Target, a peptidylprolyl isomerase: MTVPELEGLQIEVTGEGSGPETKRGDTIKVHYKGTLTNGKKFDSSYDRNEPLGFTVGSGQVIKGWDEGLLGMKVGEKRKLTIQPHLAYGNRAVGGVIPANSTLIFETELVKIN

Starting nanobody: EVQLVESGGGLVQPGGSLTLSCAASGFIKRFNYNAWYRQAPGKKRELVAGIDFYGNTEYADSVKGRFTISRDNAKNSVYLQMNSLRAEDTAVYYCAAWSLPLLPDSGSAYWGQGTLVTVSS

The site centres on a hydrophobic pocket lined by target Y32, L52, I62, W65 and F105. The nanobody's CDR3 loop reaches into it, while CDR1 and CDR2 meet a polar patch around target D43, D47 and R48. Numbering is sequential along each chain. All structures and outcomes here are computed, and none has been checked by experiment.

## Mutant 1

Binder N32 hydrogen-bonds to target F42 and D43, Y54 to target S44 and D47, and S108 to target Q60. What does N32H/Y54P/S108A do?

Prediction: Computed binding goes down sharply. The nanobody cannot be placed reliably; lost hydrogen bonds are a plausible cause.

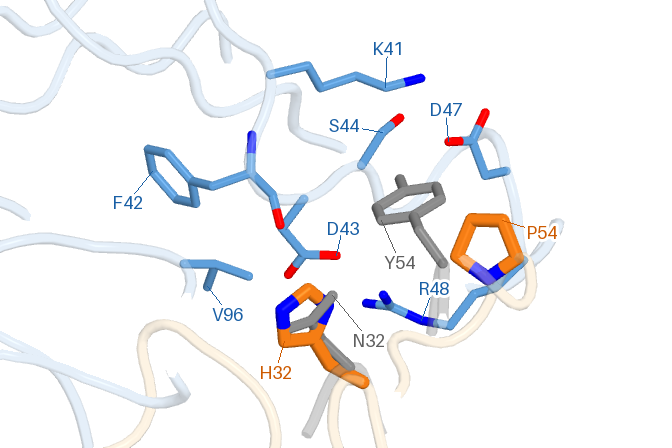
N32H/Y54P near target D43, S44 and D47, with old side chains gray, new ones orange and target residues blue. These views use one predicted model apiece and draw its polar contacts as dashes; the text goes by what most predictions agree on, which may be fewer bonds.

## Mutant 2

Binder R30 touches target R48 and E50, Y33 meets target G94, and P101 occupies the pocket. How does R30G/Y33L/P101I fare?

Prediction: It underperforms in silico. G30 and L33 only graze the target, and I101 stays in the pocket without the backbone hydrogen bond to target I62. Any of these losses could matter.

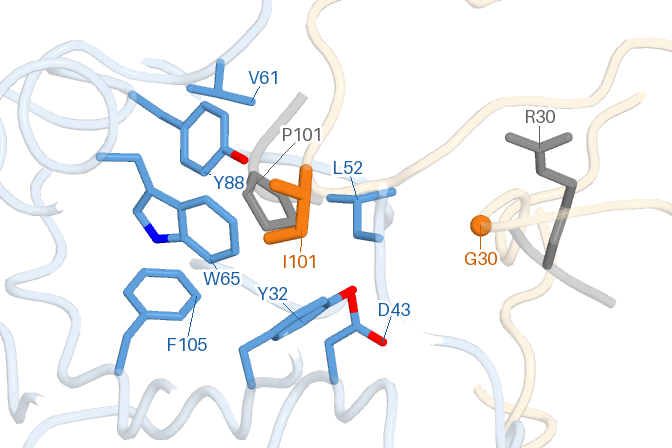
P101I and R30G, with target Y32, L52 and W65.

## Mutant 3

Binder S99 skims target Y32, D43, R48 and L52. What follows from S99N?

Prediction: Computed binding holds level. N99 hydrogen-bonds to target R48 and rests on target L52, but binder L102 loses its bond to target Y88, perhaps cancelling the gain.

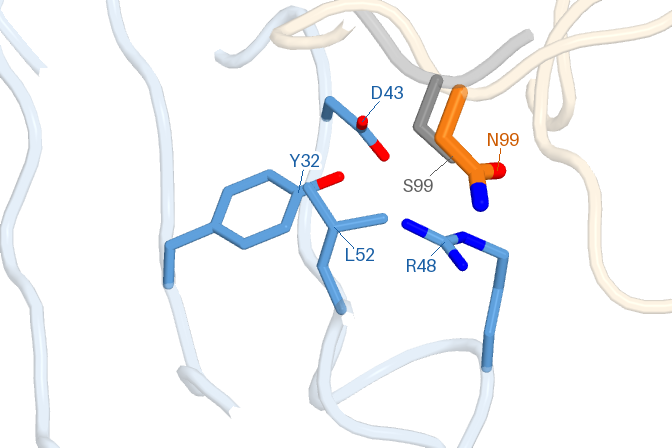
S99N among target Y32, D43, R48 and L52.

## Mutant 4

Binder R30 contacts target R48 and E50, P101 the pocket, and L102 target L52, Q60 and Y88. What about R30S/P101L/L102F?

Prediction: It is expected to enhance affinity and becomes the best design so far. L101 keeps the backbone bond to target I62 and adds packing there, while F102 reaches target V61. S30 makes little contact, but binder K29 takes over target R48 and E50. Fuller hydrophobic packing probably helps, though no mutation is isolated.

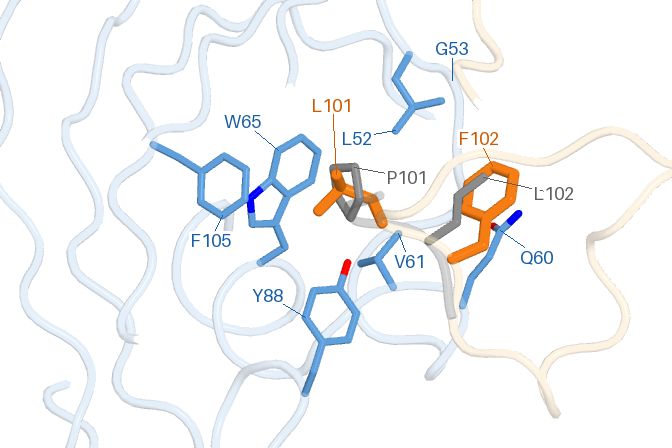
P101L/L102F with target L52, V61 and W65.

## Mutant 5

Binder F31 brushes target R48, N32 bonds to target D43, and L101 fills the pocket. How does F31W/N32Y/L101Y compare?

Prediction: Predicted binding is much weaker, and the pose shifts. W31 has no stable contact, binder Y32 lacks the D43 bond, and Y101 trades most pocket contacts for a bond to target G53. These larger rings may fit poorly.

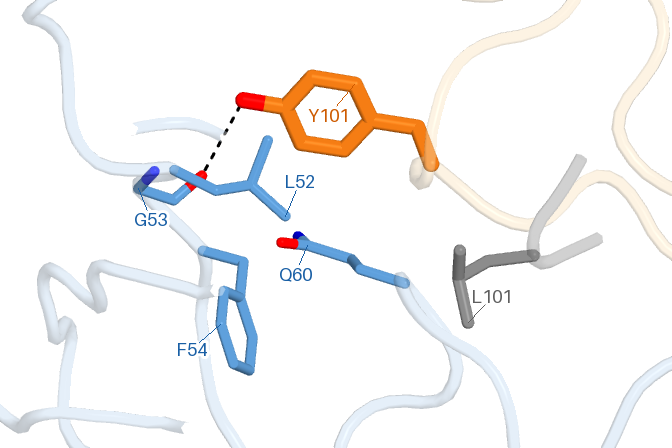
L101Y near target L52 and G53, with the old binder overlaid on the new pose.

## Mutant 6

Binder L103, S106 and S108 all contact target Q60, and L103 also lies against target V61 and I62. What does L103I/S106K/S108A do?

Prediction: It ties by the score. I103 keeps the packing and the backbone bond to target Q60, while K106 and A108 largely disengage, suggesting the serines contribute little.

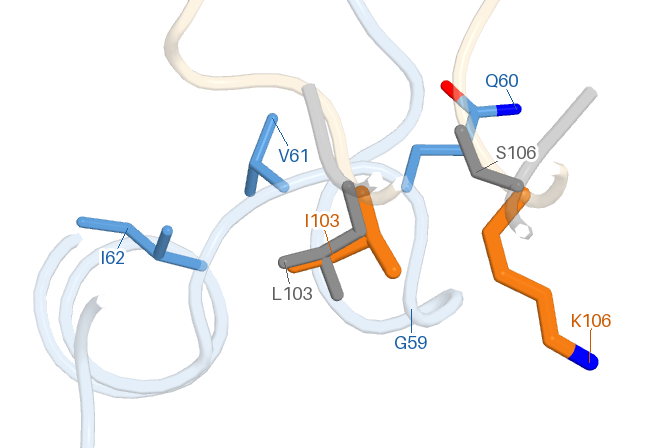
L103I/S106K beside target Q60, V61 and I62.

## Mutant 7

Binder K29 meets target R48 and E50, N32 target D43, and F102 target L52, Q60 and V61. What happens with K29I/N32Y/F102Q?

Prediction: It is expected to reduce affinity greatly. Both CDR1 positions let go, and Q102 retains only target L52. Polar and hydrophobic losses probably add up.

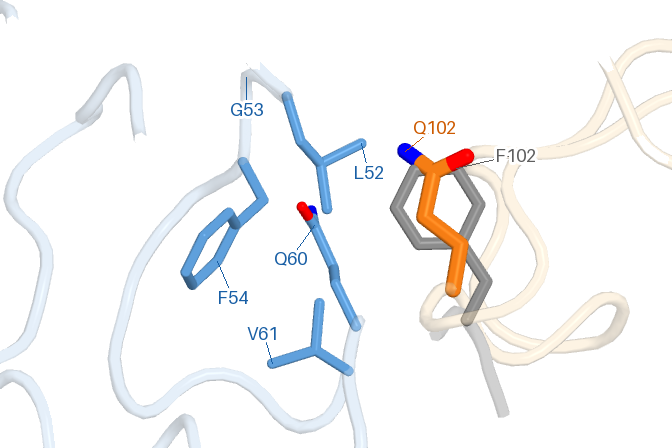
F102Q with target L52, Q60 and V61.

## Mutant 8

Binder S30 sits loosely near target E50, Y54 bonds to target S44 and D47, and L101 occupies the pocket. How does S30T/Y54D/L101F fare?

Prediction: It is far inferior by the score, with no dependable pose. One possibility is that target D43 and D47 repel the new aspartate.

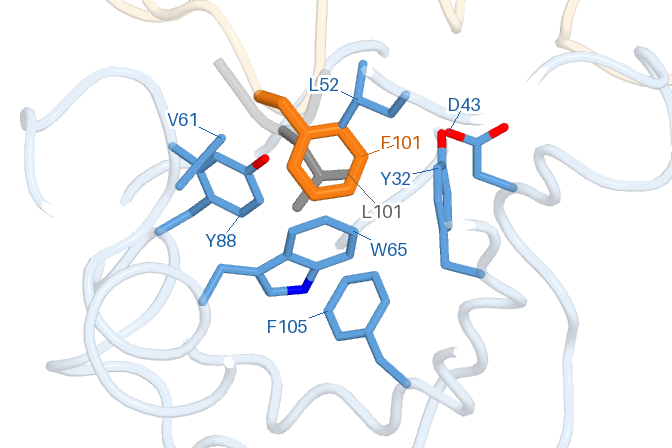
L101F with target Y32, W65 and F105.

## Mutant 9

Binder D52 hardly reaches target V96. What does D52L change?

Prediction: Computed binding stays about the same. The leucine settles against target G94 and V96, but this loop contact apparently adds little.

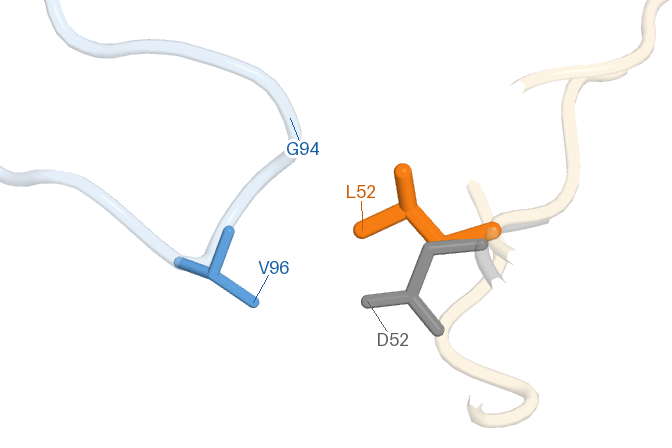
D52L beside target G94 and V96.

## Mutant 10

Binder N32 hydrogen-bonds to the acidic target D43. What is the effect of N32R?

Prediction: Predicted binding is far weaker. R32 forms a salt bridge with target D43, yet binder Y54 loses its packing there and its bond to target S44. The long arginine probably crowds its neighbour, outweighing the charge match.

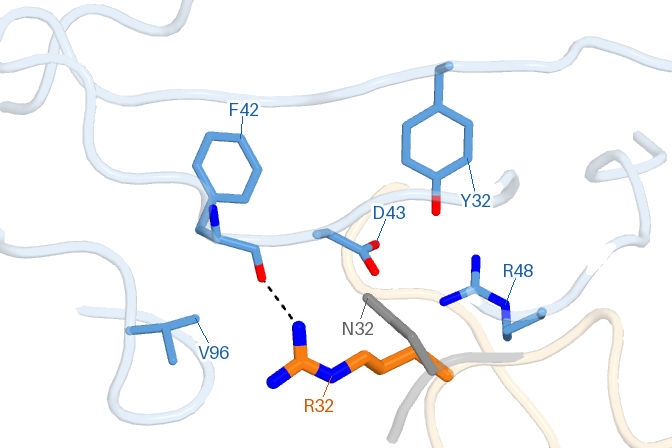
N32R near target F42 and D43.

## Mutant 11

Binder K29 contacts target R48 and E50, L101 fills the pocket, and P104 grazes target R91. What about K29Y/L101F/P104W?

Prediction: It performs comparably in silico, in a shifted pose. Y29 gains target Y32 and L52, F101 gains target V61 but loses I62 and F105, and W104 finds no lasting partner. Gains may offset losses.

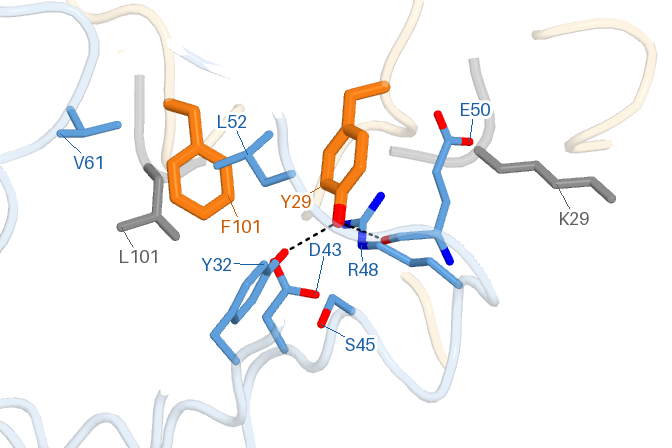
L101F and K29Y with target Y32, R48 and L52.

## Mutant 12

In the best design so far, binder S99 rests against target L52. What does S99N do in this setting?

Prediction: Computed binding goes up sharply, and the mutation is carried forward. N99 keeps that packing and hydrogen-bonds to target Y32. In mutant 3 it bonded to target R48 instead, so the mutations adopted since may position its amide more usefully.

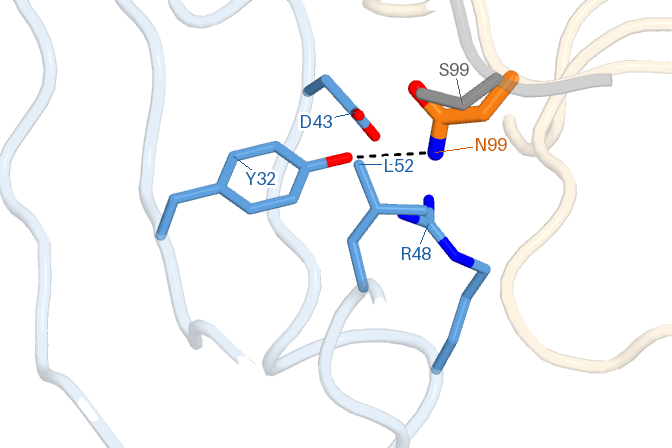
S99N with target Y32, R48 and L52.

## Mutant 13

Binder L100 touches target Y88 and V93, L101 the pocket, and S106 target Q60. How does L100V/L101M/S106N compare?

Prediction: It is inferior by the score. V100 preserves its contacts and N106 adds a bond to target Q60. M101 fills the pocket but lacks the backbone bond to target I62, a possible cause.

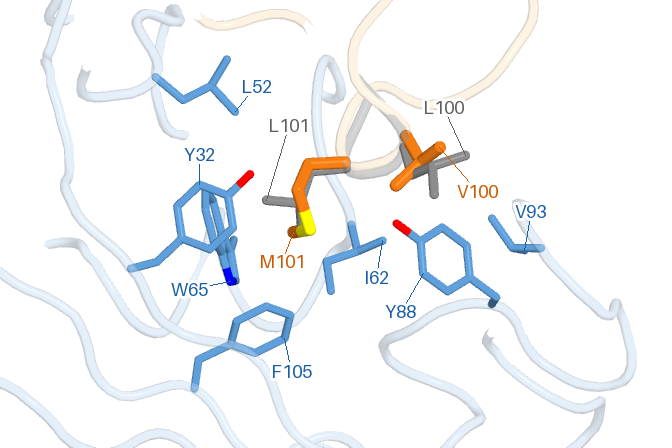
L100V/L101M with target I62, Y88 and V93.

## Mutant 14

Binder P104 lies just within reach of target R91. What follows from P104E?

Prediction: Expected affinity is essentially unchanged. E104 makes a salt bridge with R91, perhaps only repaying the cost of stripping water from the charges.

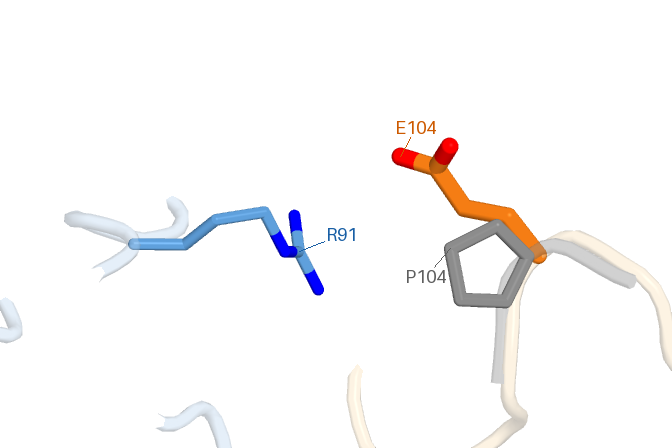
P104E beside target R91.

## Mutant 15

Binder L101 touches the pocket lining and bonds to the backbone of target I62. What does L101A do?

Prediction: Computed binding goes down steeply. A101 reaches only target W65 and loses the bond, probably leaving the pocket underfilled.

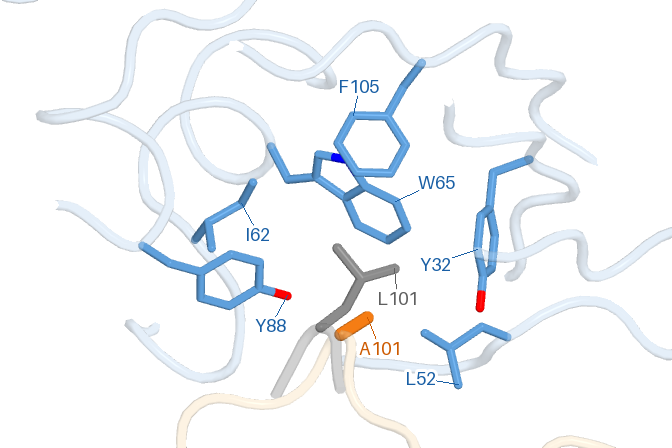
L101A among target Y32, I62, W65 and F105.

## Mutant 16

Binder Y33 rests on target G94, D52 brushes target V96, and N99 bonds to target Y32. How does Y33A/D52P/N99S fare?

Prediction: It underperforms heavily in silico. A33 and P52 make no consistent contact, and S99 lacks the bond to target Y32. Given mutant 12, that reversal likely explains much of the drop.

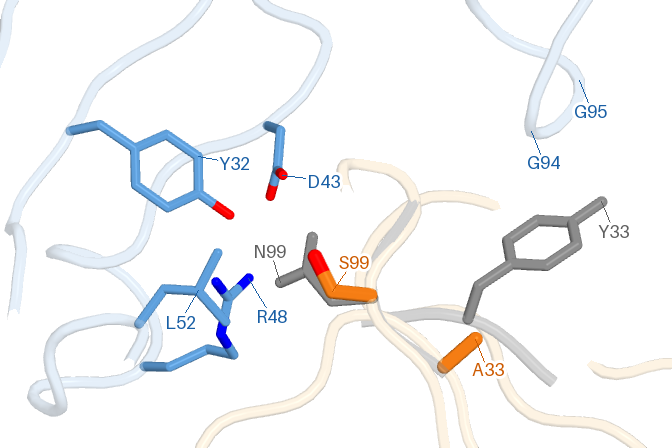
N99S and Y33A with target Y32, L52 and G94.

## Mutant 17

Binder F31 grazes target R48, Y54 bonds to target S44 and D47, and L100 meets target Y88 and V93. What happens with F31M/Y54L/L100I?

Prediction: Predicted binding is much weaker. M31 and I100 behave like their predecessors, whereas L54 loses the hydrogen bonds and close packing, making it the likeliest cause.

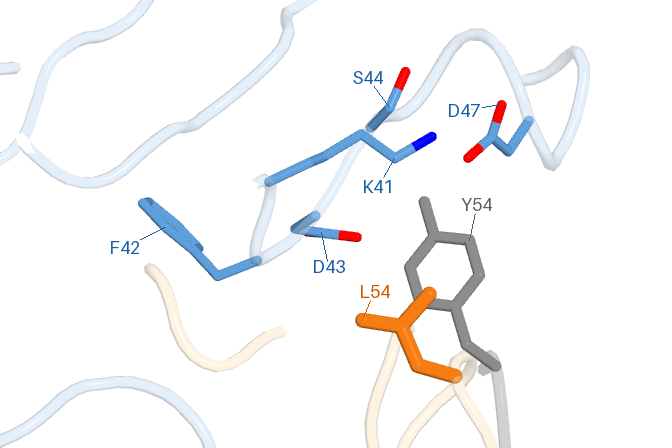
Y54L near target D43, S44 and D47.

## Mutant 18

Binder F102 lies against target L52, Q60 and V61. What is the effect of F102V?

Prediction: It is expected to reduce affinity. Valine only skims the same residues and seems too short to cover this surface.

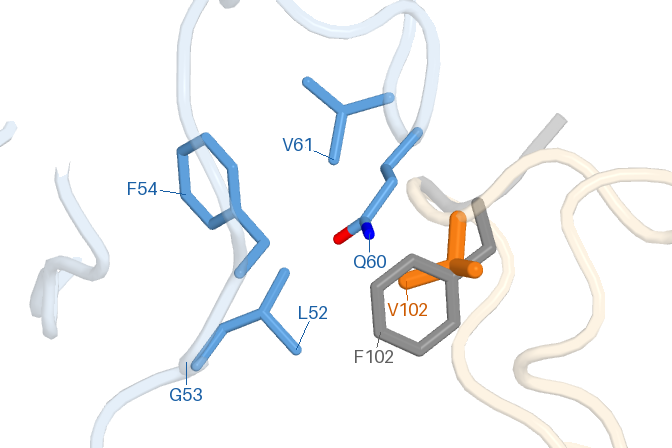
F102V with target L52, Q60 and V61.

## What this target wants

The overall best is mutant 12, which carries R30S/S99N/P101L/L102F and far outperforms the starting nanobody in silico, with a confidently modelled interface.

Final sequence: EVQLVESGGGLVQPGGSLTLSCAASGFIKSFNYNAWYRQAPGKKRELVAGIDFYGNTEYADSVKGRFTISRDNAKNSVYLQMNSLRAEDTAVYYCAAWNLLFLPDSGSAYWGQGTLVTVSS

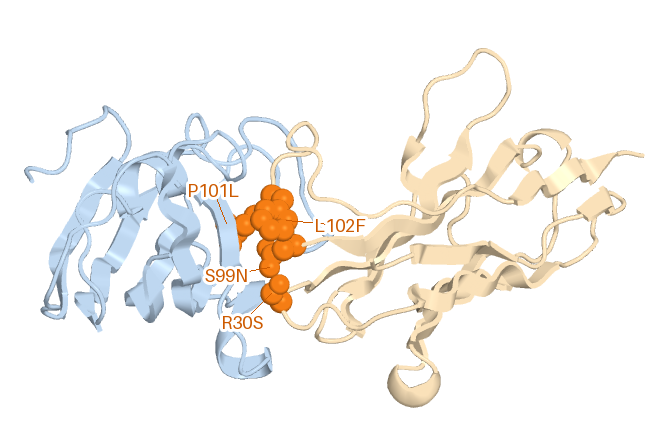
The final complex, with the target pale blue, the binder pale orange and side chains that differ from the start as orange spheres.

In CDR3, the predictions favor leucine at binder position 101, which fills the pocket while keeping the backbone bond to target I62. Beside it they favor a large hydrophobic residue such as F102 and, in that setting, N99 bonding to target Y32. Aliphatic residues at binder positions 100 and 103 accompany backbone bonds to target Y88 and Q60.

At the acidic patch, the predictions favor neutral hydrogen-bond donors: a compact N32 facing target D43, and Y54 facing target S44 and D47, although Y54 is only ever changed alongside other residues.

They argue against small side chains at binder positions 101 and 102 and bulky ones at 32, even with a complementary charge. Extra peripheral contacts from binder positions 52 and 104 bring no clear computed gain.